Interviewer: A site made largely of loops mixes greasy side chains with charges and exposed backbone, and a binder must cover the grease while compensating polar groups for the water they lose. Ours is on TsaE, a tRNA threonylcarbamoyladenosine biosynthesis protein from Eubacteriales.

The target sequence is: MEIPFTVITNTVQETEQIGSTLADTLLENSRLPRFIALYGDLGVGKTAFVRGFTQKIAPRTGVRSPTFTLVNEYRGGIIPVFHFDMYRITGEDDLYSIGFDDYLATNAFCLAEWCENIPFAVPDRHLSVIIRKSDSARPDQRFIEITVHPDGKGDAGTC

The starting nanobody, numbered sequentially, is: QVQLVESGGGLVQAGGSLRLSCAASGFPSEIYHAGWYRQAPGKQRELVAAIFEDETERYADFVEGRFTISRGNAKNTVYLQMNSLSVEDTAVYYCATIEFEPPSGAKIYWGQGTQVTVSS

Computed backbone of the complex, before any changes:
Amino acid sequence: MEIPFTVITNTVQETEQIGSTLADTLLENSRLPRFIALYGDLGVGKTAFVRGFTQKIAPRTGVRSPTFTLVNEYRGGIIPVFHFDMYRITGEDDLYSIGFDDYLATNAFCLAEWCENIPFAVPDRHLSVIIRKSDSARPDQRFIEITVHPDGKGDAGTC
Amino acid sequence: QVQLVESGGGLVQAGGSLRLSCAASGFPSEIYHAGWYRQAPGKQRELVAAIFEDETERYADFVEGRFTISRGNAKNTVYLQMNSLSVEDTAVYYCATIEFEPPSGAKIYWGQGTQVTVSS
Repeated sequence: MEIPFTVITNTVQETEQIGSTLADTLLENSRLPRFIALYGDLGVGKTAFVRGFTQKIAPRTGVRSPTFTLVNEYRGGIIPVFHFDMYRITGEDDLYSIGFDDYLATNAFCLAEWCENIPFAVPDRHLSVIIRKSDSARPDQRFIEITVHPDGKGDAGTC
Repeated sequence: QVQLVESGGGLVQAGGSLRLSCAASGFPSEIYHAGWYRQAPGKQRELVAAIFEDETERYADFVEGRFTISRGNAKNTVYLQMNSLSVEDTAVYYCATIEFEPPSGAKIYWGQGTQVTVSS
């Protein structure tokens, strides 16, 4: 997959497949960041995307949104996947209480749902995944946009 | 050039033991995370065991205490001791390592695989 990347998906399985393809891309391109910020409304497919991503790295892992636990750790592969749900985060103190900075310092993939709630804490280097409904006449269709931040070439702070 | 070379596979009777070795070369630094995967015909590749940079170990549920992952003293070698083997352990076993690159990237490396065949 080349980033920036845009696609329309028509099923949950297609959205999972985009997640899996991103995982393959990151595992083969060490210049891409390991923090993935997920954006989009309730039920658009953020957790399905995380499931597809995690399935590539840690096959047979049960992925569910950590809405109440705030973070799930998936250690079924040789690189951990940390899955955050920021829906209930109201400020920096909530992030501190779960040890967010310690997770960021770990050699792992981080996928954070509801990054709309933590703009102050998204790392400078990250991937942005935006998922939204494409058309009300097609209720299963999703628009997915993947971008790298900062979007630049050849300098320190980029790949 | 990074290379991973597996050895120690072969034919063994059920209940027997094998020790797999994975030698890493060409890394600019220490191996951060390493592991063993396996793939049986017609099945997806699955994790068997992982050892993380903090020396934490993780095993798939099907291992059931029969296998042990470890590192060599120089940390460029990873071992898998497999005991109490059954026919269902028959697969190609792959060594894998993941190297972390600045500022926050990661890259996976795979060996060529070594065949383990368990006869009943």

Designer: The structures and binding effects are all computed, not measured, and may be mistaken. Each candidate is built on the incumbent, the best design so far, and compared with it.

Interviewer: What would you expect the binder swaps H33M and F100L to do to binding?

Designer: Probably weaken it. Binder H33 rests against target I78, I79 and P80 and hydrogen-bonds to the N107 backbone, while F100 meets target R34, I79 and N107. The candidate cannot be placed reliably, and losing either ring could be responsible.

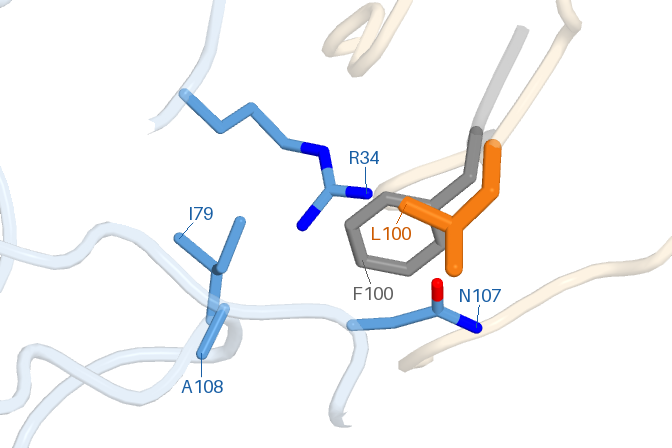
F100L on the earlier pose, with the old side chain gray, the new one orange, and target R34, I79, N107 and A108 blue. These views use one predicted model apiece and draw its polar contacts as dashes; the description keeps to bonds found in a majority of the models.

Interviewer: Is the G105Y, I108M candidate predicted to bind more strongly?

Designer: No, it appears weaker, and its position is uncertain. In the binder's CDR3 loop, G105 grazes target S30, L32 and R34, while I108 contacts target L27 and I78 and pairs backbones with L27. Tyrosine may crowd the loop, or methionine may fit less well.

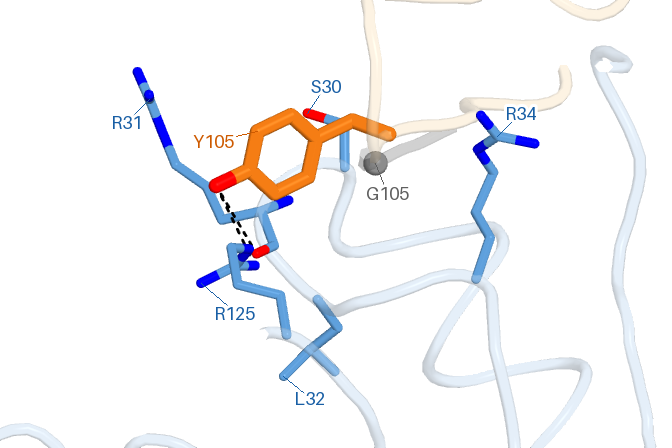
G105Y with target S30, R31, L32, R34 and R125.

Interviewer: Does E101T hurt binding?

Designer: No, it is predicted to help, and this becomes the incumbent. Threonine gives up glutamate's hydrogen bond to target S30 and only brushes S30 and R34. The binder's G105 backbone gains a hydrogen bond to target R34, while binder A106 loses its packing there. The shorter, neutral side chain may let CDR3 settle better.

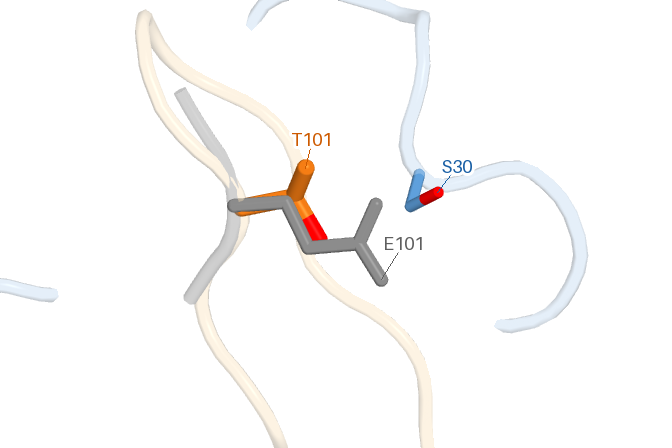
E101T with target S30.

Interviewer: What would you expect from I98L?

Designer: Probably much weaker binding. Binder I98 lies against target I78 and I79, and the leucine version finds no dependable placement. Leucine is similarly greasy but branches farther from the backbone, so shape seems to matter.

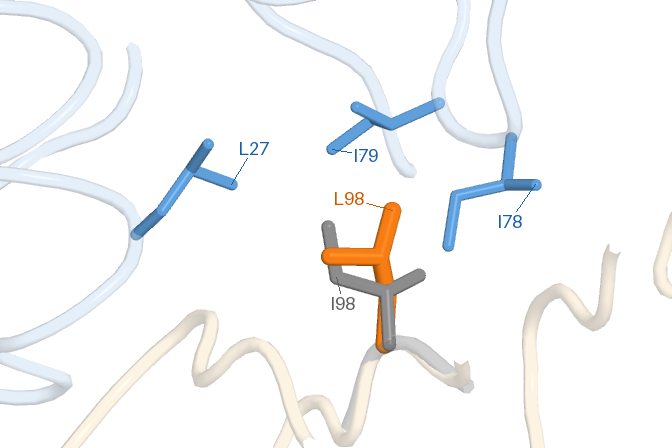
I98L on the earlier pose, with target L27, I78 and I79.

Interviewer: Is K107P predicted to strengthen binding?

Designer: No, it appears far weaker, with no clear bound arrangement. Binder K107 only skims target L27, E28 and S30, which explains little. Proline may distort the backbone beside binder I108, which bonds to target L27.

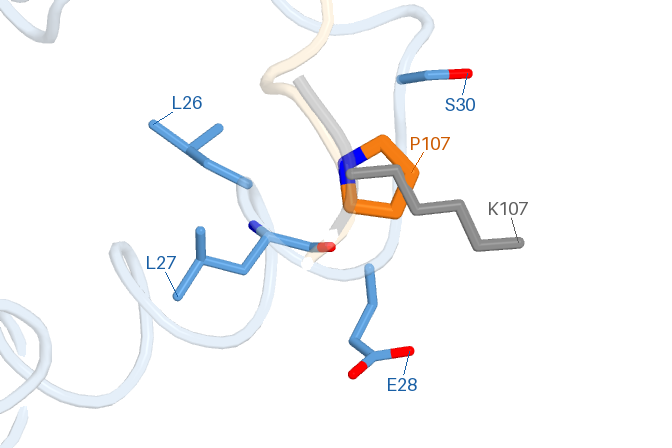
K107P on the earlier pose, with target L26, L27, E28 and S30.

Interviewer: Does F100M hurt?

Designer: Yes, badly, in the prediction, and the new contacts are unresolved. Flexible methionine probably cannot replace the flat ring lying against target R34, I79 and N107.

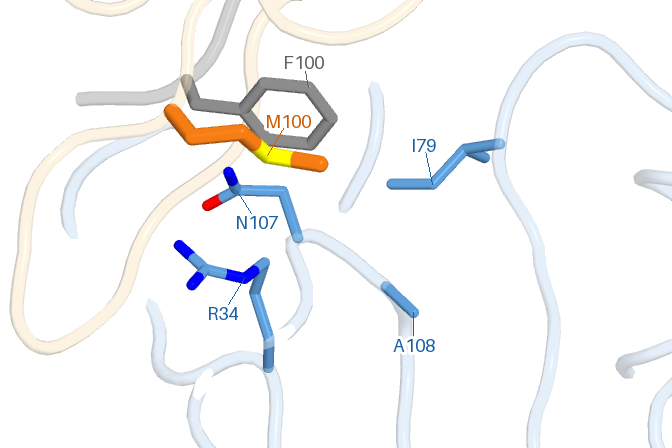
F100M with target R34, I79, N107 and A108.

Interviewer: What should H33M do by itself?

Designer: Probably weaken binding greatly. The incumbent's histidine, in CDR1, both touches target I78 and I79 and hydrogen-bonds to the N107 backbone. Methionine yields no trustworthy complex, plausibly because it offers grease without that polar ring.

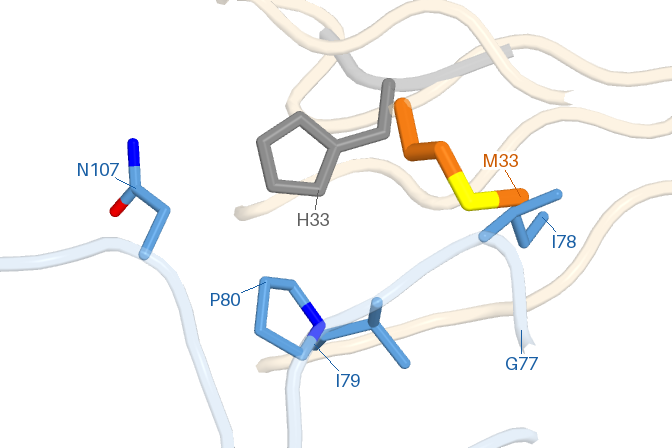
H33M on the earlier pose, with target G77, I78, I79, P80 and N107.

Interviewer: Is F100R with S104I predicted to bind more strongly?

Designer: No, far more weakly, with no settled orientation. Binder S104 touches target P33, bonds to R34 through its backbone, and hydrogen-bonds to R125. Isoleucine removes its hydroxyl, while arginine replaces the F100 ring with a positive charge near target R34. Either could be costly.

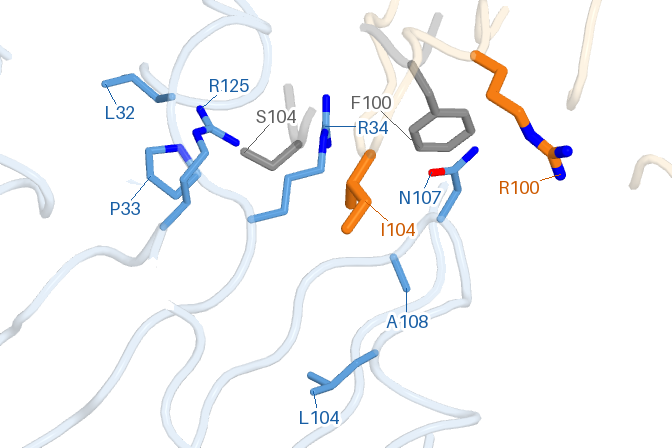
S104I and F100R with target residues including P33, R34, N107 and R125.

Interviewer: Do H33I and S104R hurt binding?

Designer: Yes, the predicted loss is large, and the geometry is uncertain. Isoleucine cannot make histidine's hydrogen bond to target N107, and arginine may be repelled by target R34 and R125. Replacing H33 alone is already damaging, so S104R need not be to blame.

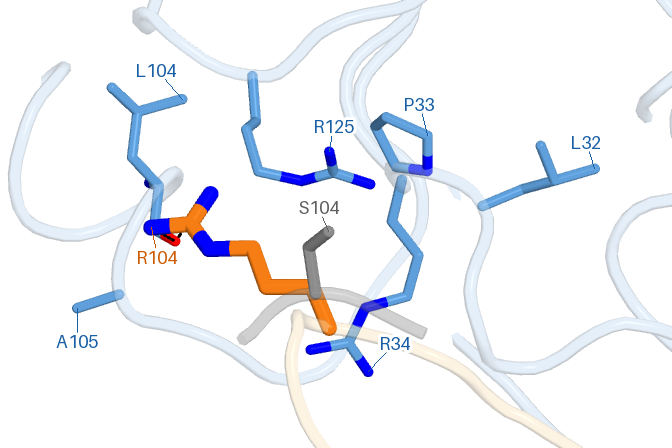
S104R with target residues including P33, R34 and R125.

Interviewer: What would you expect of F52Y with I108W?

Designer: Probably weaker binding. Binder F52, in CDR2, covers target I78 and P80, and I108 sits against target L27 and I78. Tryptophan may be too bulky there, but the candidate has no reliable placement and the swaps cannot be separated.

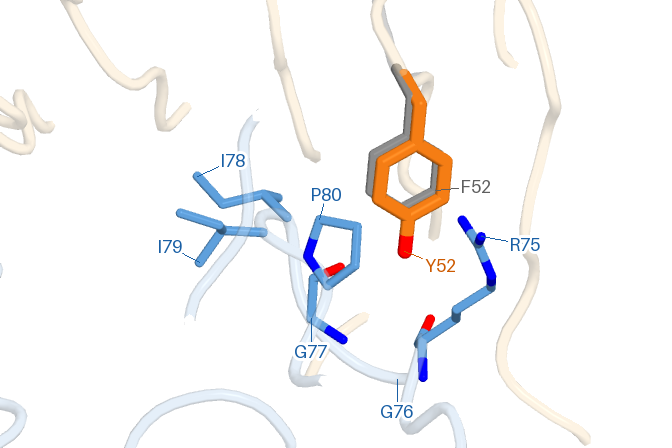
F52Y on the earlier pose, with target R75 through P80.

Interviewer: Is the F100L, K107R candidate predicted to bind better?

Designer: No, it appears far weaker and docks unconvincingly. K107R keeps the charge at a position with little target contact, so I suspect the lost F100 ring, as with F100M.

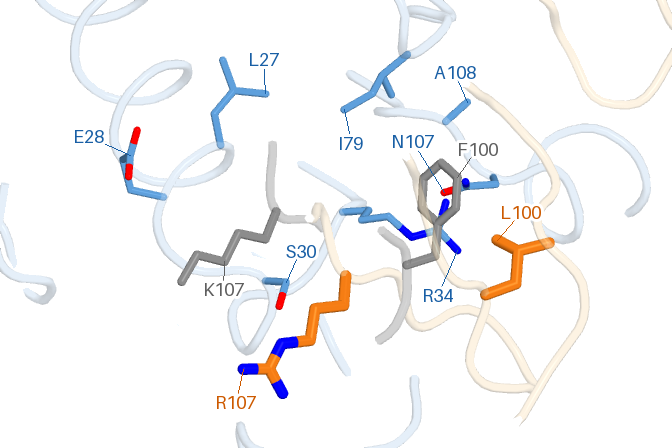
F100L and K107R with target residues including E28, R34, I79 and N107.

Interviewer: Do E53T and R58Y hurt?

Designer: No, they are predicted to help, and both join the incumbent. Binder T53 keeps a hydrogen bond to target N107, though glutamate's packing is lost. Y58 lies against target R75 and also reaches G76. Replacing one of two adjacent positive charges with an aromatic ring could be favorable, but neither swap is tested alone.

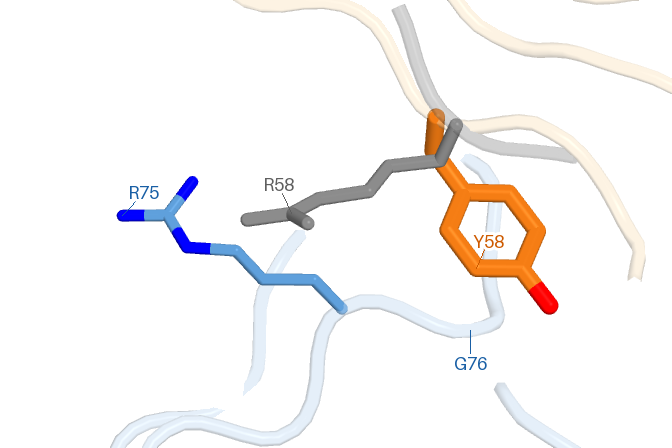
R58Y with target R75 and G76.

Interviewer: What would G35L and P103G do to binding strength, if anything?

Designer: Probably nothing, so the incumbent stays. The modelled binder does sit differently, however. Its G35 grazes target I78, whereas L35 grazes target V7 and I8, and position 103 loses its light touch on target R125. A comparable result therefore doesn't show that the original interface tolerates these swaps.

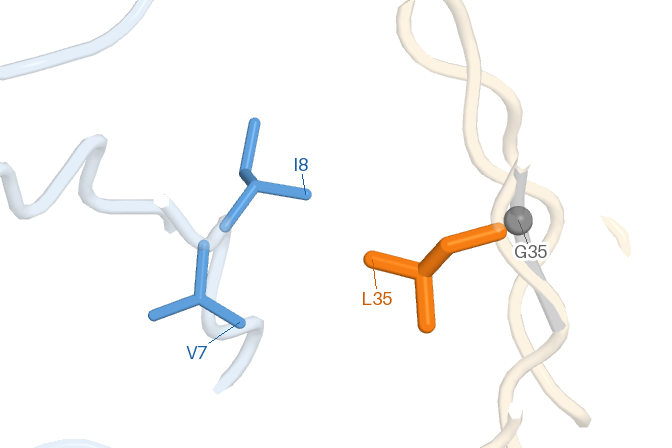
G35L with target V7 and I8, the old binder laid onto the new pose.

Interviewer: Is F52Y with S104K predicted to bind more strongly?

Designer: Yes, much more strongly, and it becomes the incumbent. Binder Y52 keeps the ring against target I78 and P80 and adds hydrogen bonds to the R75 and G77 backbones. K104 keeps a backbone bond to target R34 and regains a backbone-to-backbone one seen earlier. Tyrosine's hydroxyl seems well suited to this loop, though the credit belongs to the pair. This also casts suspicion on I108W in the earlier F52Y candidate.

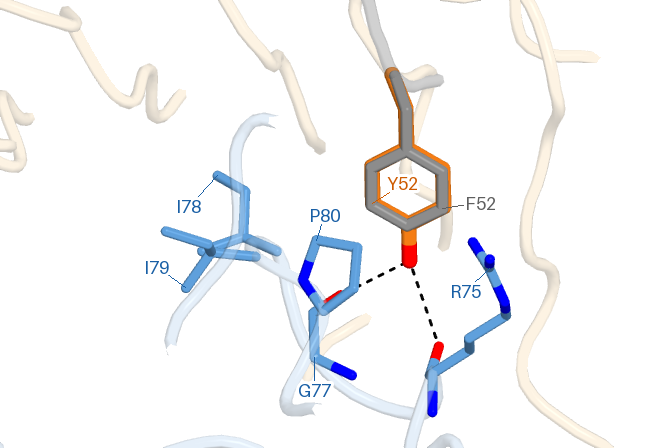
F52Y with target R75, G77, I78, I79 and P80.

Interviewer: Do I98Q and P103I hurt binding?

Designer: Yes, severely, as modelled. Binder Q98 retains target I79 but loses I78. P103 rests on target R125 and C159, whereas I103 only brushes S30, R31 and R125. Binder H33 and F100 also lose target I79, and T53 loses its bond to target N107. New packing by binder L47, A50 and A106 apparently cannot compensate. A polar amide may unsettle the greasy center.

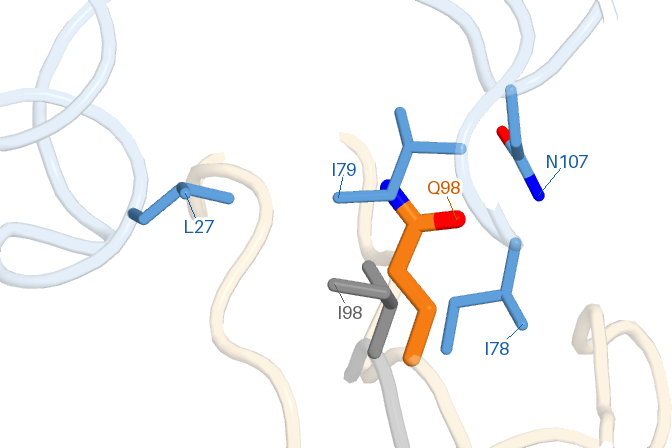
I98Q with target L27, I78, I79 and N107.

Interviewer: What do you expect from A34I with A106H?

Designer: Probably much weaker binding, with no well-defined complex. Binder A34 scarcely reaches target I78, and A106 lies against target R34. Both swaps add bulk where there may be little room.

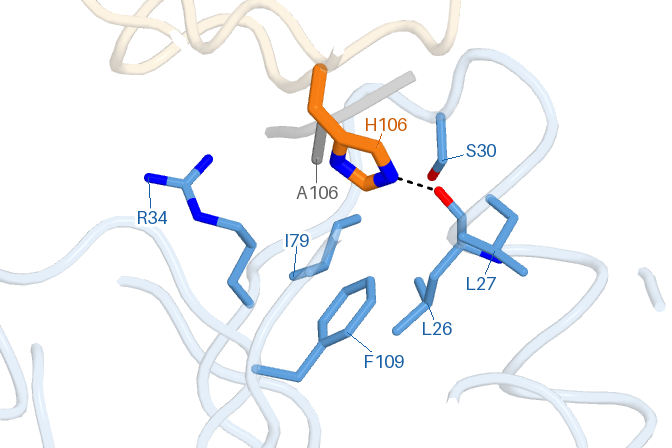
A106H with target residues including L27, S30, R34 and F109.

Interviewer: Is Y52T with K104H predicted to strengthen binding?

Designer: No, it appears far weaker, and its placement is doubtful. Threonine lacks the ring covering target I78 and P80 and is probably too short to reach the R75 and G77 backbones. Binder K104 bonds through its backbone, so histidine's role is less clear.

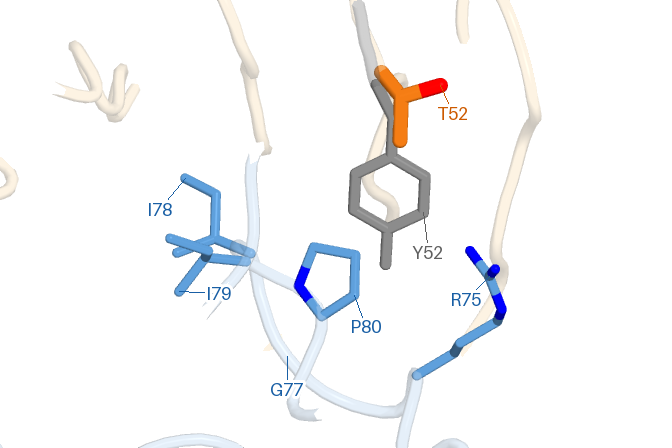
Y52T on the earlier pose, with target R75, G77, I78, I79 and P80.

Interviewer: Which design comes out best overall?

Designer: The one carrying E101T, E53T, R58Y, F52Y and S104K. It is predicted to bind far better than the start, with a confidently modelled interface.

Its sequence is: QVQLVESGGGLVQAGGSLRLSCAASGFPSEIYHAGWYRQAPGKQRELVAAIYTDETEYYADFVEGRFTISRGNAKNTVYLQMNSLSVEDTAVYYCATIEFTPPKGAKIYWGQGTQVTVSS

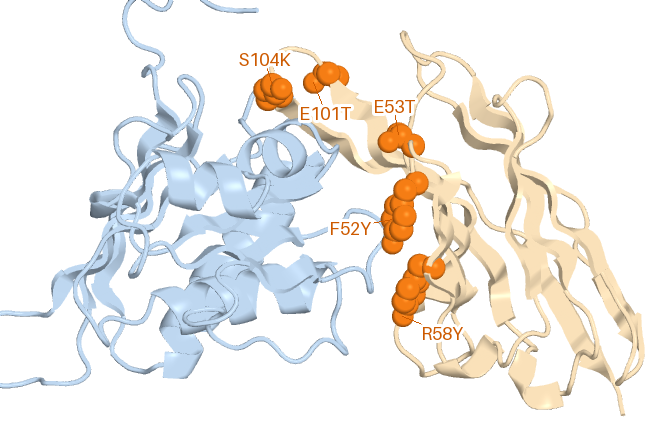
The final complex, with the target pale blue, the binder pale orange, and side chains that differ from the start as orange spheres.

Interviewer: What does this target want from a binder?

Designer: The predictions favor closely fitted cover for target I78, I79 and P80. On the binder, that means a branched isoleucine at 98, an aromatic phenylalanine at 100, and rings that also hydrogen-bond to target backbone: histidine at 33 and tyrosine at 52.

Around that center, they favor binder Y58 against target R75 and G76, and small, neutral threonines at 53 and 101 beside target N107 and S30. The CDR3 backbone contributes too, with positions 104 and 105 bonding to target R34, and 108 to target L27.

They disfavor methionine at binder 33 or 100, even the modest change to leucine at 98, and proline at 107. Extra bulk at 34, 105, 106 or 108 also looks risky, though that evidence comes only from paired swaps.